# Designing a minibinder for a Streptomyces ABM domain-containing protein

The target was an ABM domain-containing protein from Streptomyces.

Target sequence: MVVTMPPLGMRDGSARNSRCMKARHAMIRCMEKMTMLTLRPSAGRVEEVIAYYRTAGILEGSGAITAHVLVAEDDPGTVVVAALWADPAAYATWQNSPERLEFGRGMAPFFDSADGAHTREFRVAHGNIPDP

Starting binder: KKKKKKGKKLLNMSKKDKKLVKKLNQFLFLFNYETHDEEIFKKFKKKMEALIDAVEDGDKKEQKKLAKKILKFIKKHEPELVDIFEEVLQ

The predicted pose of the binder on its target:
Amino acid sequence: MVVTMPPLGMRDGSARNSRCMKARHAMIRCMEKMTMLTLRPSAGRVEEVIAYYRTAGILEGSGAITAHVLVAEDDPGTVVVAALWADPAAYATWQNSPERLEFGRGMAPFFDSADGAHTREFRVAHGNIPDP
Amino acid sequence: KKKKKKGKKLLNMSKKDKKLVKKLNQFLFLFNYETHDEEIFKKFKKKMEALIDAVEDGDKKEQKKLAKKILKFIKKHEPELVDIFEEVLQ
């Protein structure tokens, strides 16, 4: 009798259905993108870069669903900024934003190497956090 | 084995030229941070390394020549960085 599905009330999830309709753009969720920006600041400047991200609040305004500034435990001179985007367009909007450029400009003094930044982009094939 | 012509001749670099090299390296970071095309960045890096070498060698004619070429490259590939590069050169 797993009849939970058919009884009348099931469509009562109108509000849920609204969320399901937005999540129904889930075909669009197959388009989720994760990006990892690897940063290698000048010697001794990792904490200044972290503080700059924290103080500027730049990731909070980026449009990412989530974002984290990570320090590699086996190489503390390496910072990774990992961000999850709803789709490639959300990331492209961020990539092209004047705010990102200005943040990068403010970050540049902490670097002394051509190889101080590198981004990898990933299509999200699976995640473990379903959300209504 | 790349020629490390060097030591750099730091003995002869002016304070302004040392600052310029520092700013050029910071601009290299910014270009890498902004560009999304590794091939474009590799080409830019070579050009900038040549400019940095010219600054370290005190070769003012070569500096001007390379800066013009680099500016054209920036205008083509990352036009939003043009004004910032011009600031670095001042």
């Amino acid at each position: 009798m797993v009849v939970t599905m058919p009884p009348l009330g099931m469509r009562d999830g109108s509000a849920r259905n609204s969320r399901c309709m937005k999540a129904r753009h889930a075909m669009i969720r197959c388009m989720e993108k994760m990006t990892m920006l690897t940063l290698r600041p000048s010697a001794g400047r990792v904490e200044e870069v972290i503080a700059y991200y924290r103080t500027a609040g730049i990731l909070e305004g980026s449009g990412a669903i989530t974002a984290h500034v990570l320090v590699a435990e086996d190489d503390p001179g390496t910072v990774v900024v990992a961000a999850l985007w709803a789709d490639p367009a959300a990331y492209a909007t961020w990539q092209n934003s004047p705010e990102r450029l200005e943040f990068g400009r403010g970050m540049a003094p902490f670097f002394d190497s051509a190889d101080g930044a590198h981004t990898r982009e990933f299509r999200v094939a699976h995640g473990n956090i379903p959300d209504p | 084995k790349k020629k490390k012509k060097k030591g750099k001749k730091l003995l002869n670099m002016s304070k302004k030229d040392k600052k310029l090299v520092k700013k050029l390296n910071q601009f290299l970071f910014l270009f890498n941070y902004e560009t999304h095309d590794e091939e474009i960045f590799k080409k830019f890096k070579k050009k900038m390394e040549a400019l940095i070498d010219a600054v370290e060698d005190g070769d003012k004619k070569e500096q001007k020549k390379l800066a013009k070429k680099i500016l054209k490259f920036i205008k083509k590939h990352e036009p939003e960085l043009v004004d910032i590069f011009e600031e670095v050169l001042q």

All structures, and all judgments of whether binding rose, fell or held, were computed rather than measured.

## Mutant 1

Our calculations indicated that changing the binder's asparagine 25 to arginine, leucine 28 to alanine and glutamate 34 to glutamine, all in helix 2, favored complex formation. Arg25 reached the target's Asp112 better, plausibly helped by opposite charge, and the smaller Ala28 still met target Ala114. Gln34 gave up a salt bridge to target Arg100. All three were carried forward.

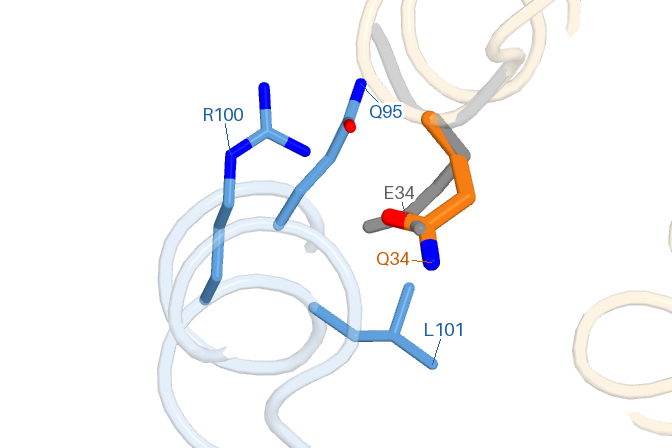
Glutamate 34 (gray) to glutamine (orange), beside target Gln95, Arg100 and Leu101 (blue). These views use one predicted model apiece and draw its polar contacts as dashes; the discussion ignores those that don't recur across predictions.

## Mutant 2

Arginine 25 to alanine, phenylalanine 29 to leucine, glutamine 34 to glutamate and glutamate 38 to aspartate lowered predicted affinity relative to the best design so far. Ala25 lost the target's Asp112, and Leu29 fell short of its Leu39 and Met107. These losses apparently outweighed the restored bridge to target Arg100 and Asp38's hydrogen bond to target His118.

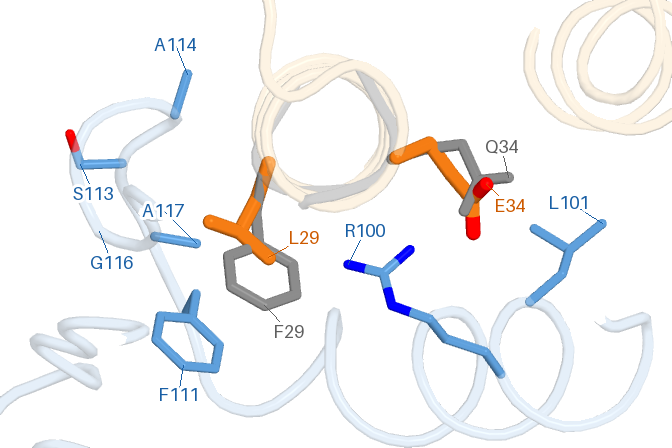
Phenylalanine 29 to leucine and glutamine 34 to glutamate, with target Arg100 and Phe111.

## Mutant 3

Lysine 9 to arginine, leucine 10 to isoleucine, phenylalanine 41 to leucine and glutamate 49 to lysine appeared inconsequential for predicted binding and were not kept. Only position 41, in helix 3, had touched the target. Leucine there lost target Ala114, but the binder's Asn32 and Lys45 now packed against it, perhaps compensating.

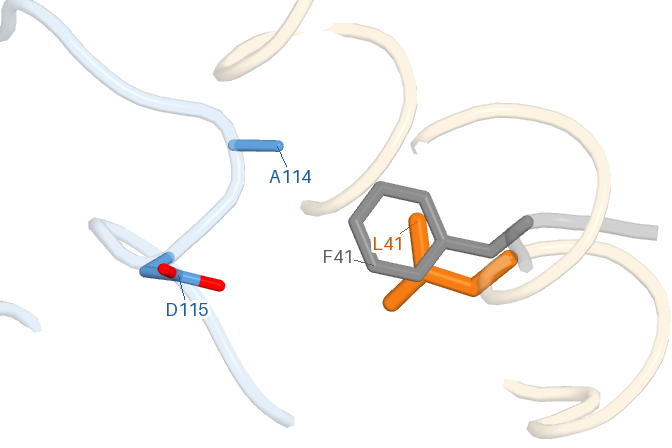
Phenylalanine 41 to leucine, near target Ala114 and Asp115.

## Mutant 4

With leucine 30 to serine, asparagine 32 to glutamate, phenylalanine 41 to leucine and glutamate 80 to isoleucine, predicted affinity fell sharply. Ser30 surrendered most of leucine's packing along the target helix bearing Leu101, Gly104 and Arg105. Glu32 still hydrogen-bonded to the target backbone but brought negative charge near its Asp115. Either could have been costly.

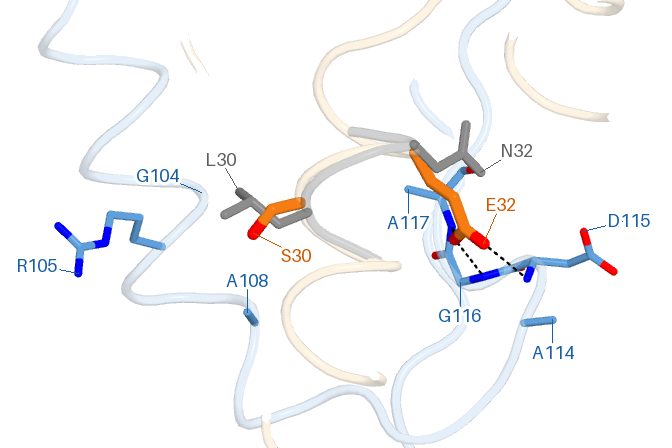
Asparagine 32 to glutamate and leucine 30 to serine, with target Gly104, Arg105 and Asp115.

## Mutant 5

Lysine 4 to leucine, lysine 19 to glutamate, phenylalanine 29 to tryptophan and phenylalanine 41 to leucine were predicted to leave complex formation about unchanged. Positions 4 and 19 made no lasting target contact. Trp29 kept phenylalanine's partners and added a hydrogen bond to the target's Gly116 backbone, suggesting room for a larger ring. The mutant was not adopted.

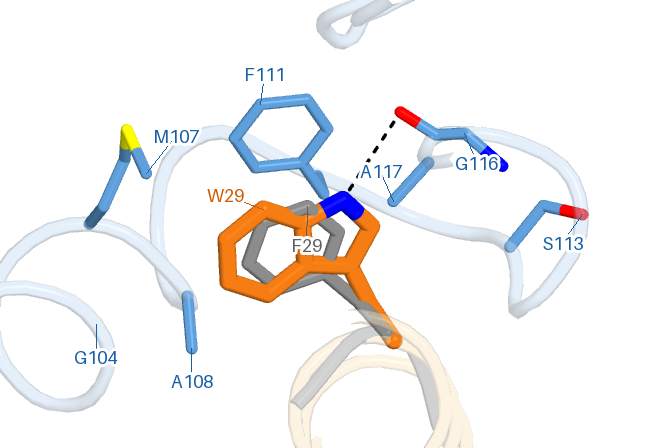
Phenylalanine 29 to tryptophan, among target Met107, Phe111 and Gly116.

## Mutant 6

Our calculations indicated that glutamine 26 to tyrosine, alanine 28 to valine, phenylalanine 29 to alanine and asparagine 32 to methionine strongly disfavored complex formation. Phenylalanine had filled a largely nonpolar patch including target Leu39, Met107 and Phe111, whereas Ala29 touched only target Ala108. Met32 could not reproduce asparagine's hydrogen bonds. Tyr26's new bond to the target's Arg105 backbone was apparently little compensation.

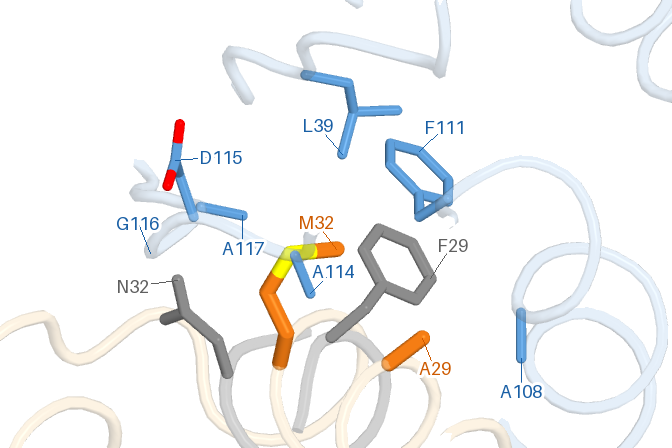
Phenylalanine 29 to alanine and asparagine 32 to methionine, with target Leu39, Phe111 and Ala117.

## Mutant 7

Leucine 10 to lysine, arginine 25 to glutamine and alanine 28 to leucine made a mutant predicted to be affinity-reducing. Neutral Gln25 only grazed the target's Asp112, while Leu28 added bulk without reaching beyond target Ala114. Position 10 stayed off the interface. This hinted that Arg25, Ala28 or both had contributed to the earlier gain.

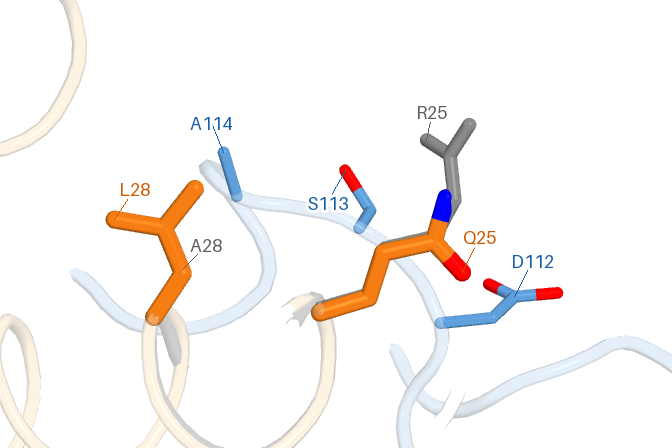
Arginine 25 to glutamine and alanine 28 to leucine, near target Asp112 and Ala114.

## Mutant 8

Arginine 25 to lysine, phenylalanine 29 to glutamine, phenylalanine 41 to lysine and glutamate 80 to valine appeared detrimental to predicted binding. Lys25 and Val80 preserved the contacts with target Asp112 and Leu101, respectively. Polar Gln29, the likelier cause, lost target Leu39, Met107 and Ala108. The binder's Asn32 also lost its hydrogen bond to target Ala117.

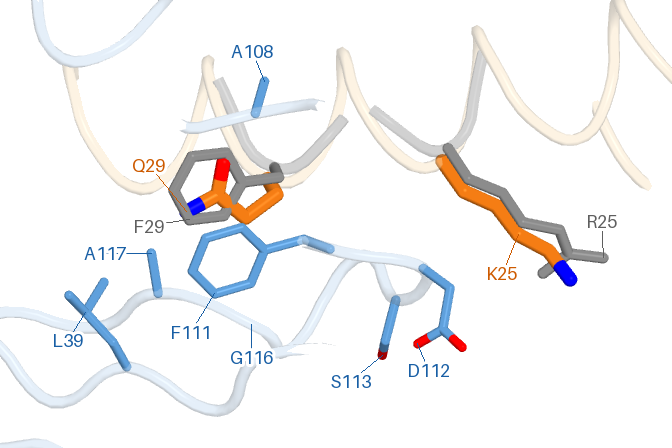
Phenylalanine 29 to glutamine and arginine 25 to lysine, with target Leu39, Ala108 and Asp112.

## Mutant 9

With glutamine 26 to methionine, alanine 28 to methionine, phenylalanine 29 to alanine and lysine 45 to glutamate, computed affinity dropped far below the best design so far. Both methionines kept the existing contacts, but Ala29 retained only target Phe111. In helix 3, Glu45 replaced a salt bridge to target Asp115 with a probably repulsive pairing.

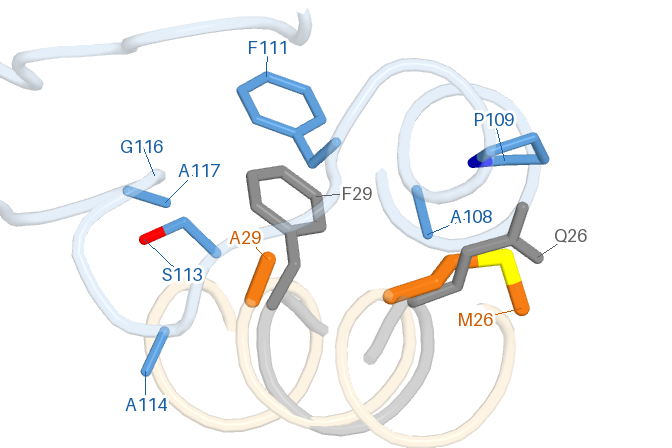
Phenylalanine 29 to alanine and glutamine 26 to methionine, near target Ala108, Pro109 and Phe111.

## Mutant 10

Glutamine 26 to isoleucine, phenylalanine 29 to tryptophan and asparagine 32 to leucine were predicted to disfavor complex formation heavily. Ile26 lost the target's Pro109, and nonpolar Leu32 lost the hydrogen bonds to its Ala114 and Ala117 backbone. Because tryptophan had been tolerated in mutant 5, these were the stronger suspects, although Trp29 here missed target Leu39.

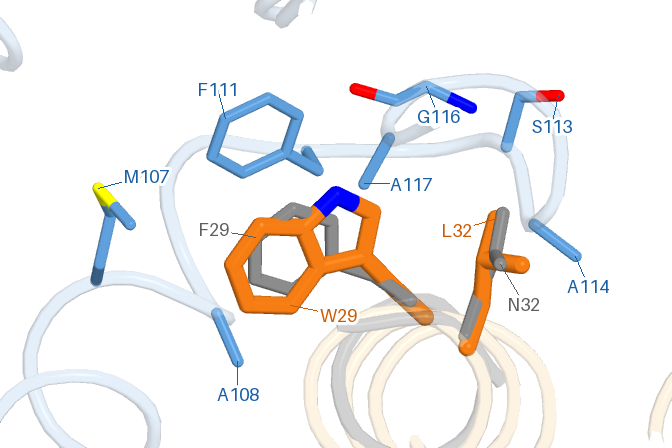
Phenylalanine 29 to tryptophan and asparagine 32 to leucine, with target Met107, Ala114 and Ala117.

## Mutant 11

Our calculations indicated that asparagine 32 to serine, histidine 36 to lysine, phenylalanine 41 to leucine and alanine 50 to lysine favored complex formation. In the loop after helix 2, Lys36 exchanged a hydrogen bond to target Gln95 for a salt bridge to target Glu121. Ser32 kept the bond to target Ala117, and Phe29 gained a backbone hydrogen bond with target Ser113, perhaps reflecting a closer fit. Leu41 and Lys50 made little or no contact. All four were carried forward in the new best design so far.

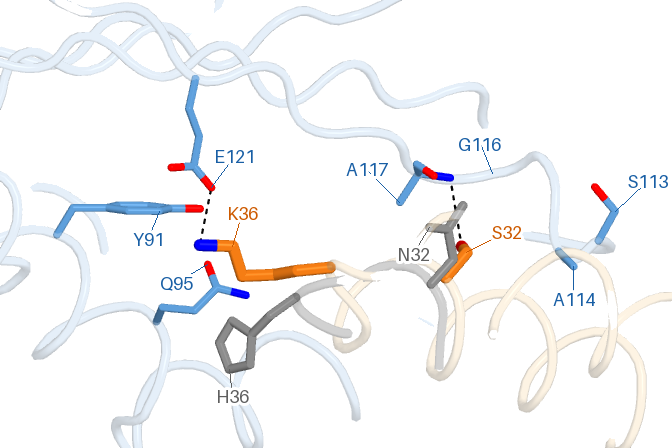
Asparagine 32 to serine and histidine 36 to lysine, with target Gln95, Ala117 and Glu121.

## Mutant 12

Serine 32 to asparagine, lysine 36 to tryptophan and glutamate 80 to proline were together an affinity-reducing change in the predictions. Asn32 regained a hydrogen bond to target Ala114, but the Glu121 salt bridge and Ser113 backbone bond with the target disappeared. Pro80 scarcely met target Leu101 and may have strained helix 5.

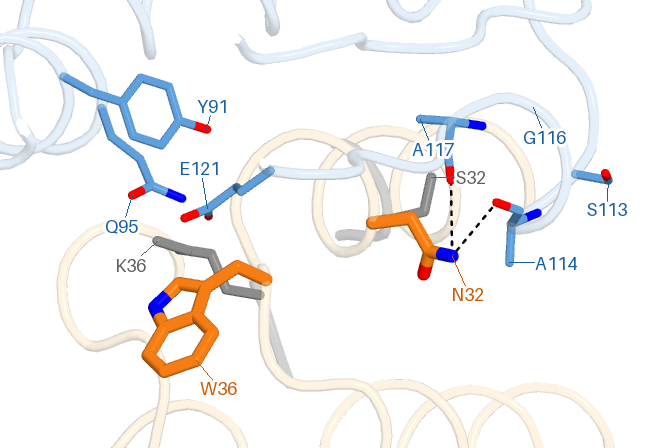
Serine 32 to asparagine and lysine 36 to tryptophan, near target Ala114 and Glu121.

## Mutant 13

Glutamine 26 to lysine, phenylalanine 29 to isoleucine, isoleucine 84 to glutamine and glutamate 87 to asparagine appeared severely detrimental to predicted binding. No reliable arrangement of the complex emerged, so new contacts could not explain the result. The substitutions had removed both the central aromatic ring and the helix 5 side chains meeting target Arg105.

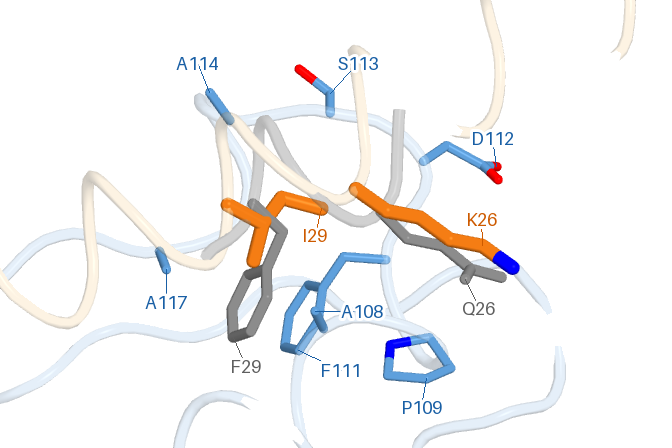
Phenylalanine 29 to isoleucine and glutamine 26 to lysine, with target Ala108, Pro109 and Phe111.

## Mutant 14

With phenylalanine 29 to tyrosine, leucine 30 to arginine, leucine 41 to isoleucine and isoleucine 84 to methionine, modelled affinity decreased greatly. Tyr29 lost target Leu39, Gly116 and Ser113, possibly because its hydroxyl fitted poorly. Arg30 put positive charge beside target Arg105, and Met84 lost most of isoleucine's packing. The blame could not be separated.

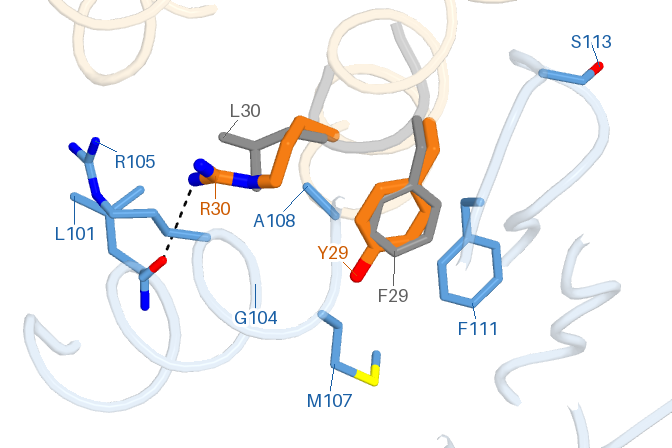
Phenylalanine 29 to tyrosine and leucine 30 to arginine, near target Arg105, Met107 and Phe111.

## Mutant 15

Alanine 28 to tyrosine, glutamate 38 to tyrosine and isoleucine 84 to threonine were predicted to disfavor complex formation. Tyr28 reached the target's Gly116, but neighboring Phe29 lost that contact and its bond to target Ser113, suggesting crowding. Tyr38 dropped a hydrogen bond to target His118, and Thr84 traded nonpolar packing for a hydrogen bond to target Arg105.

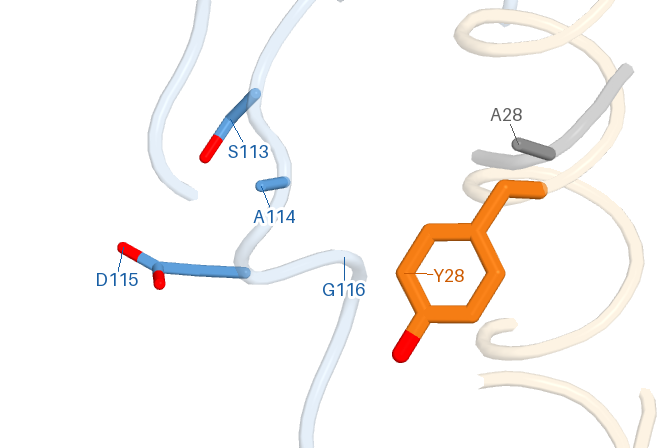
Alanine 28 to tyrosine, beside target Ser113, Ala114 and Gly116.

## Mutant 16

Our calculations indicated that alanine 28 to isoleucine, phenylalanine 29 to methionine and glutamate 87 to isoleucine strongly disfavored complex formation. Ile28 found no new partner. Met29, though hydrophobic, lost target Leu39, Gly116 and Ser113, suggesting that ring shape mattered. Ile87 abolished the salt bridge to target Arg105.

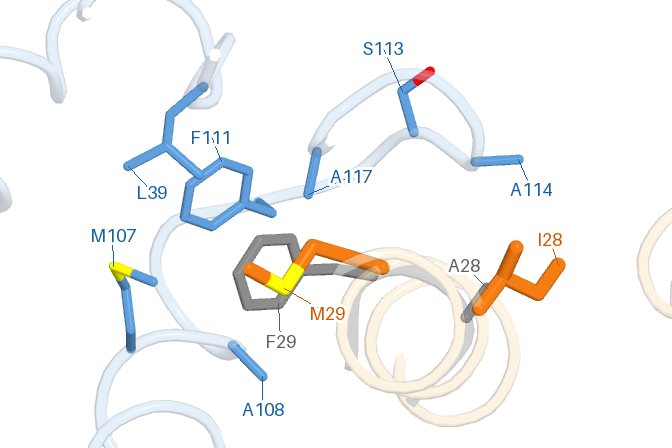
Phenylalanine 29 to methionine and alanine 28 to isoleucine, with target Leu39, Met107 and Ala114.

## Mutant 17

Arginine 25 to glutamine, alanine 28 to leucine, lysine 36 to asparagine and glutamate 86 to lysine made a mutant of lower predicted affinity. Gln25 and Leu28 kept their partners, and Lys86 had none. Shorter, uncharged Asn36 lost the salt bridge to target Glu121, and the backbone bond to target Ser113 again vanished.

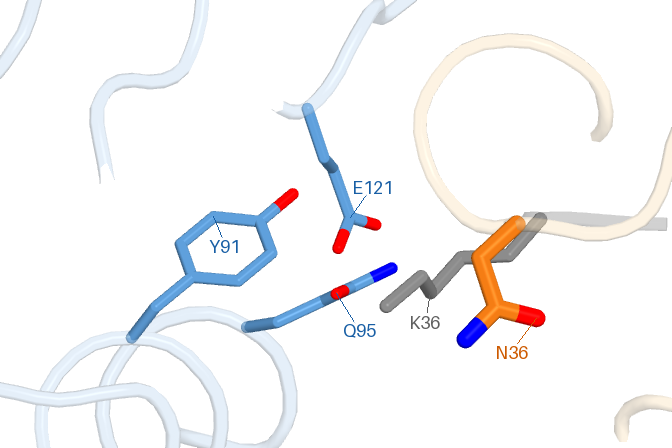
Lysine 36 to asparagine, near target Gln95 and Glu121.

## The best design and what the predictions favor

Mutant 11 was the best overall, predicted to bind far better than the start, with a confidently modelled interface. It carried Arg25, Ala28, Ser32, Gln34, Lys36, Leu41 and Lys50.

Final binder: KKKKKKGKKLLNMSKKDKKLVKKLRQFAFLFSYQTKDEEILKKFKKKMEKLIDAVEDGDKKEQKKLAKKILKFIKKHEPELVDIFEEVLQ

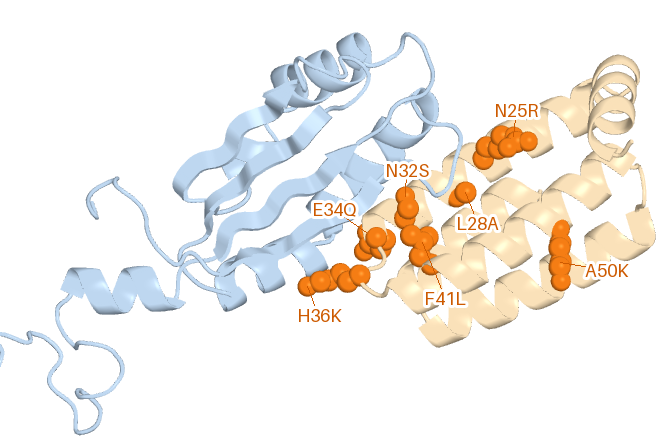
The final complex, with the target pale blue, the binder pale orange and substituted side chains as orange spheres.

Substitutions always came in groups, so single-position preferences are inferences. The predictions favor an interface centered on binder helix 2, with Phe29 against target Leu39, Met107 and Phe111; only tryptophan was ever tolerated in its place. Around it, they favor Gln26 on target Pro109, small Ala28 on target Ala114, nonpolar Leu30 along the target helix, and a small hydrogen-bonding Ser32 at the target's Ala117 backbone. Tyr33 also packed broadly but was never varied.

At the edges, they favor complementary charges: binder Arg25, Lys36 and Lys45 facing target Asp112, Glu121 and Asp115, respectively, and binder Glu87 facing target Arg105, with Ile84 packing alongside. They disfavor losing the ring at 29, bulk at 28, nonpolar residues at 32, and like charges beside target Asp115 or Arg105.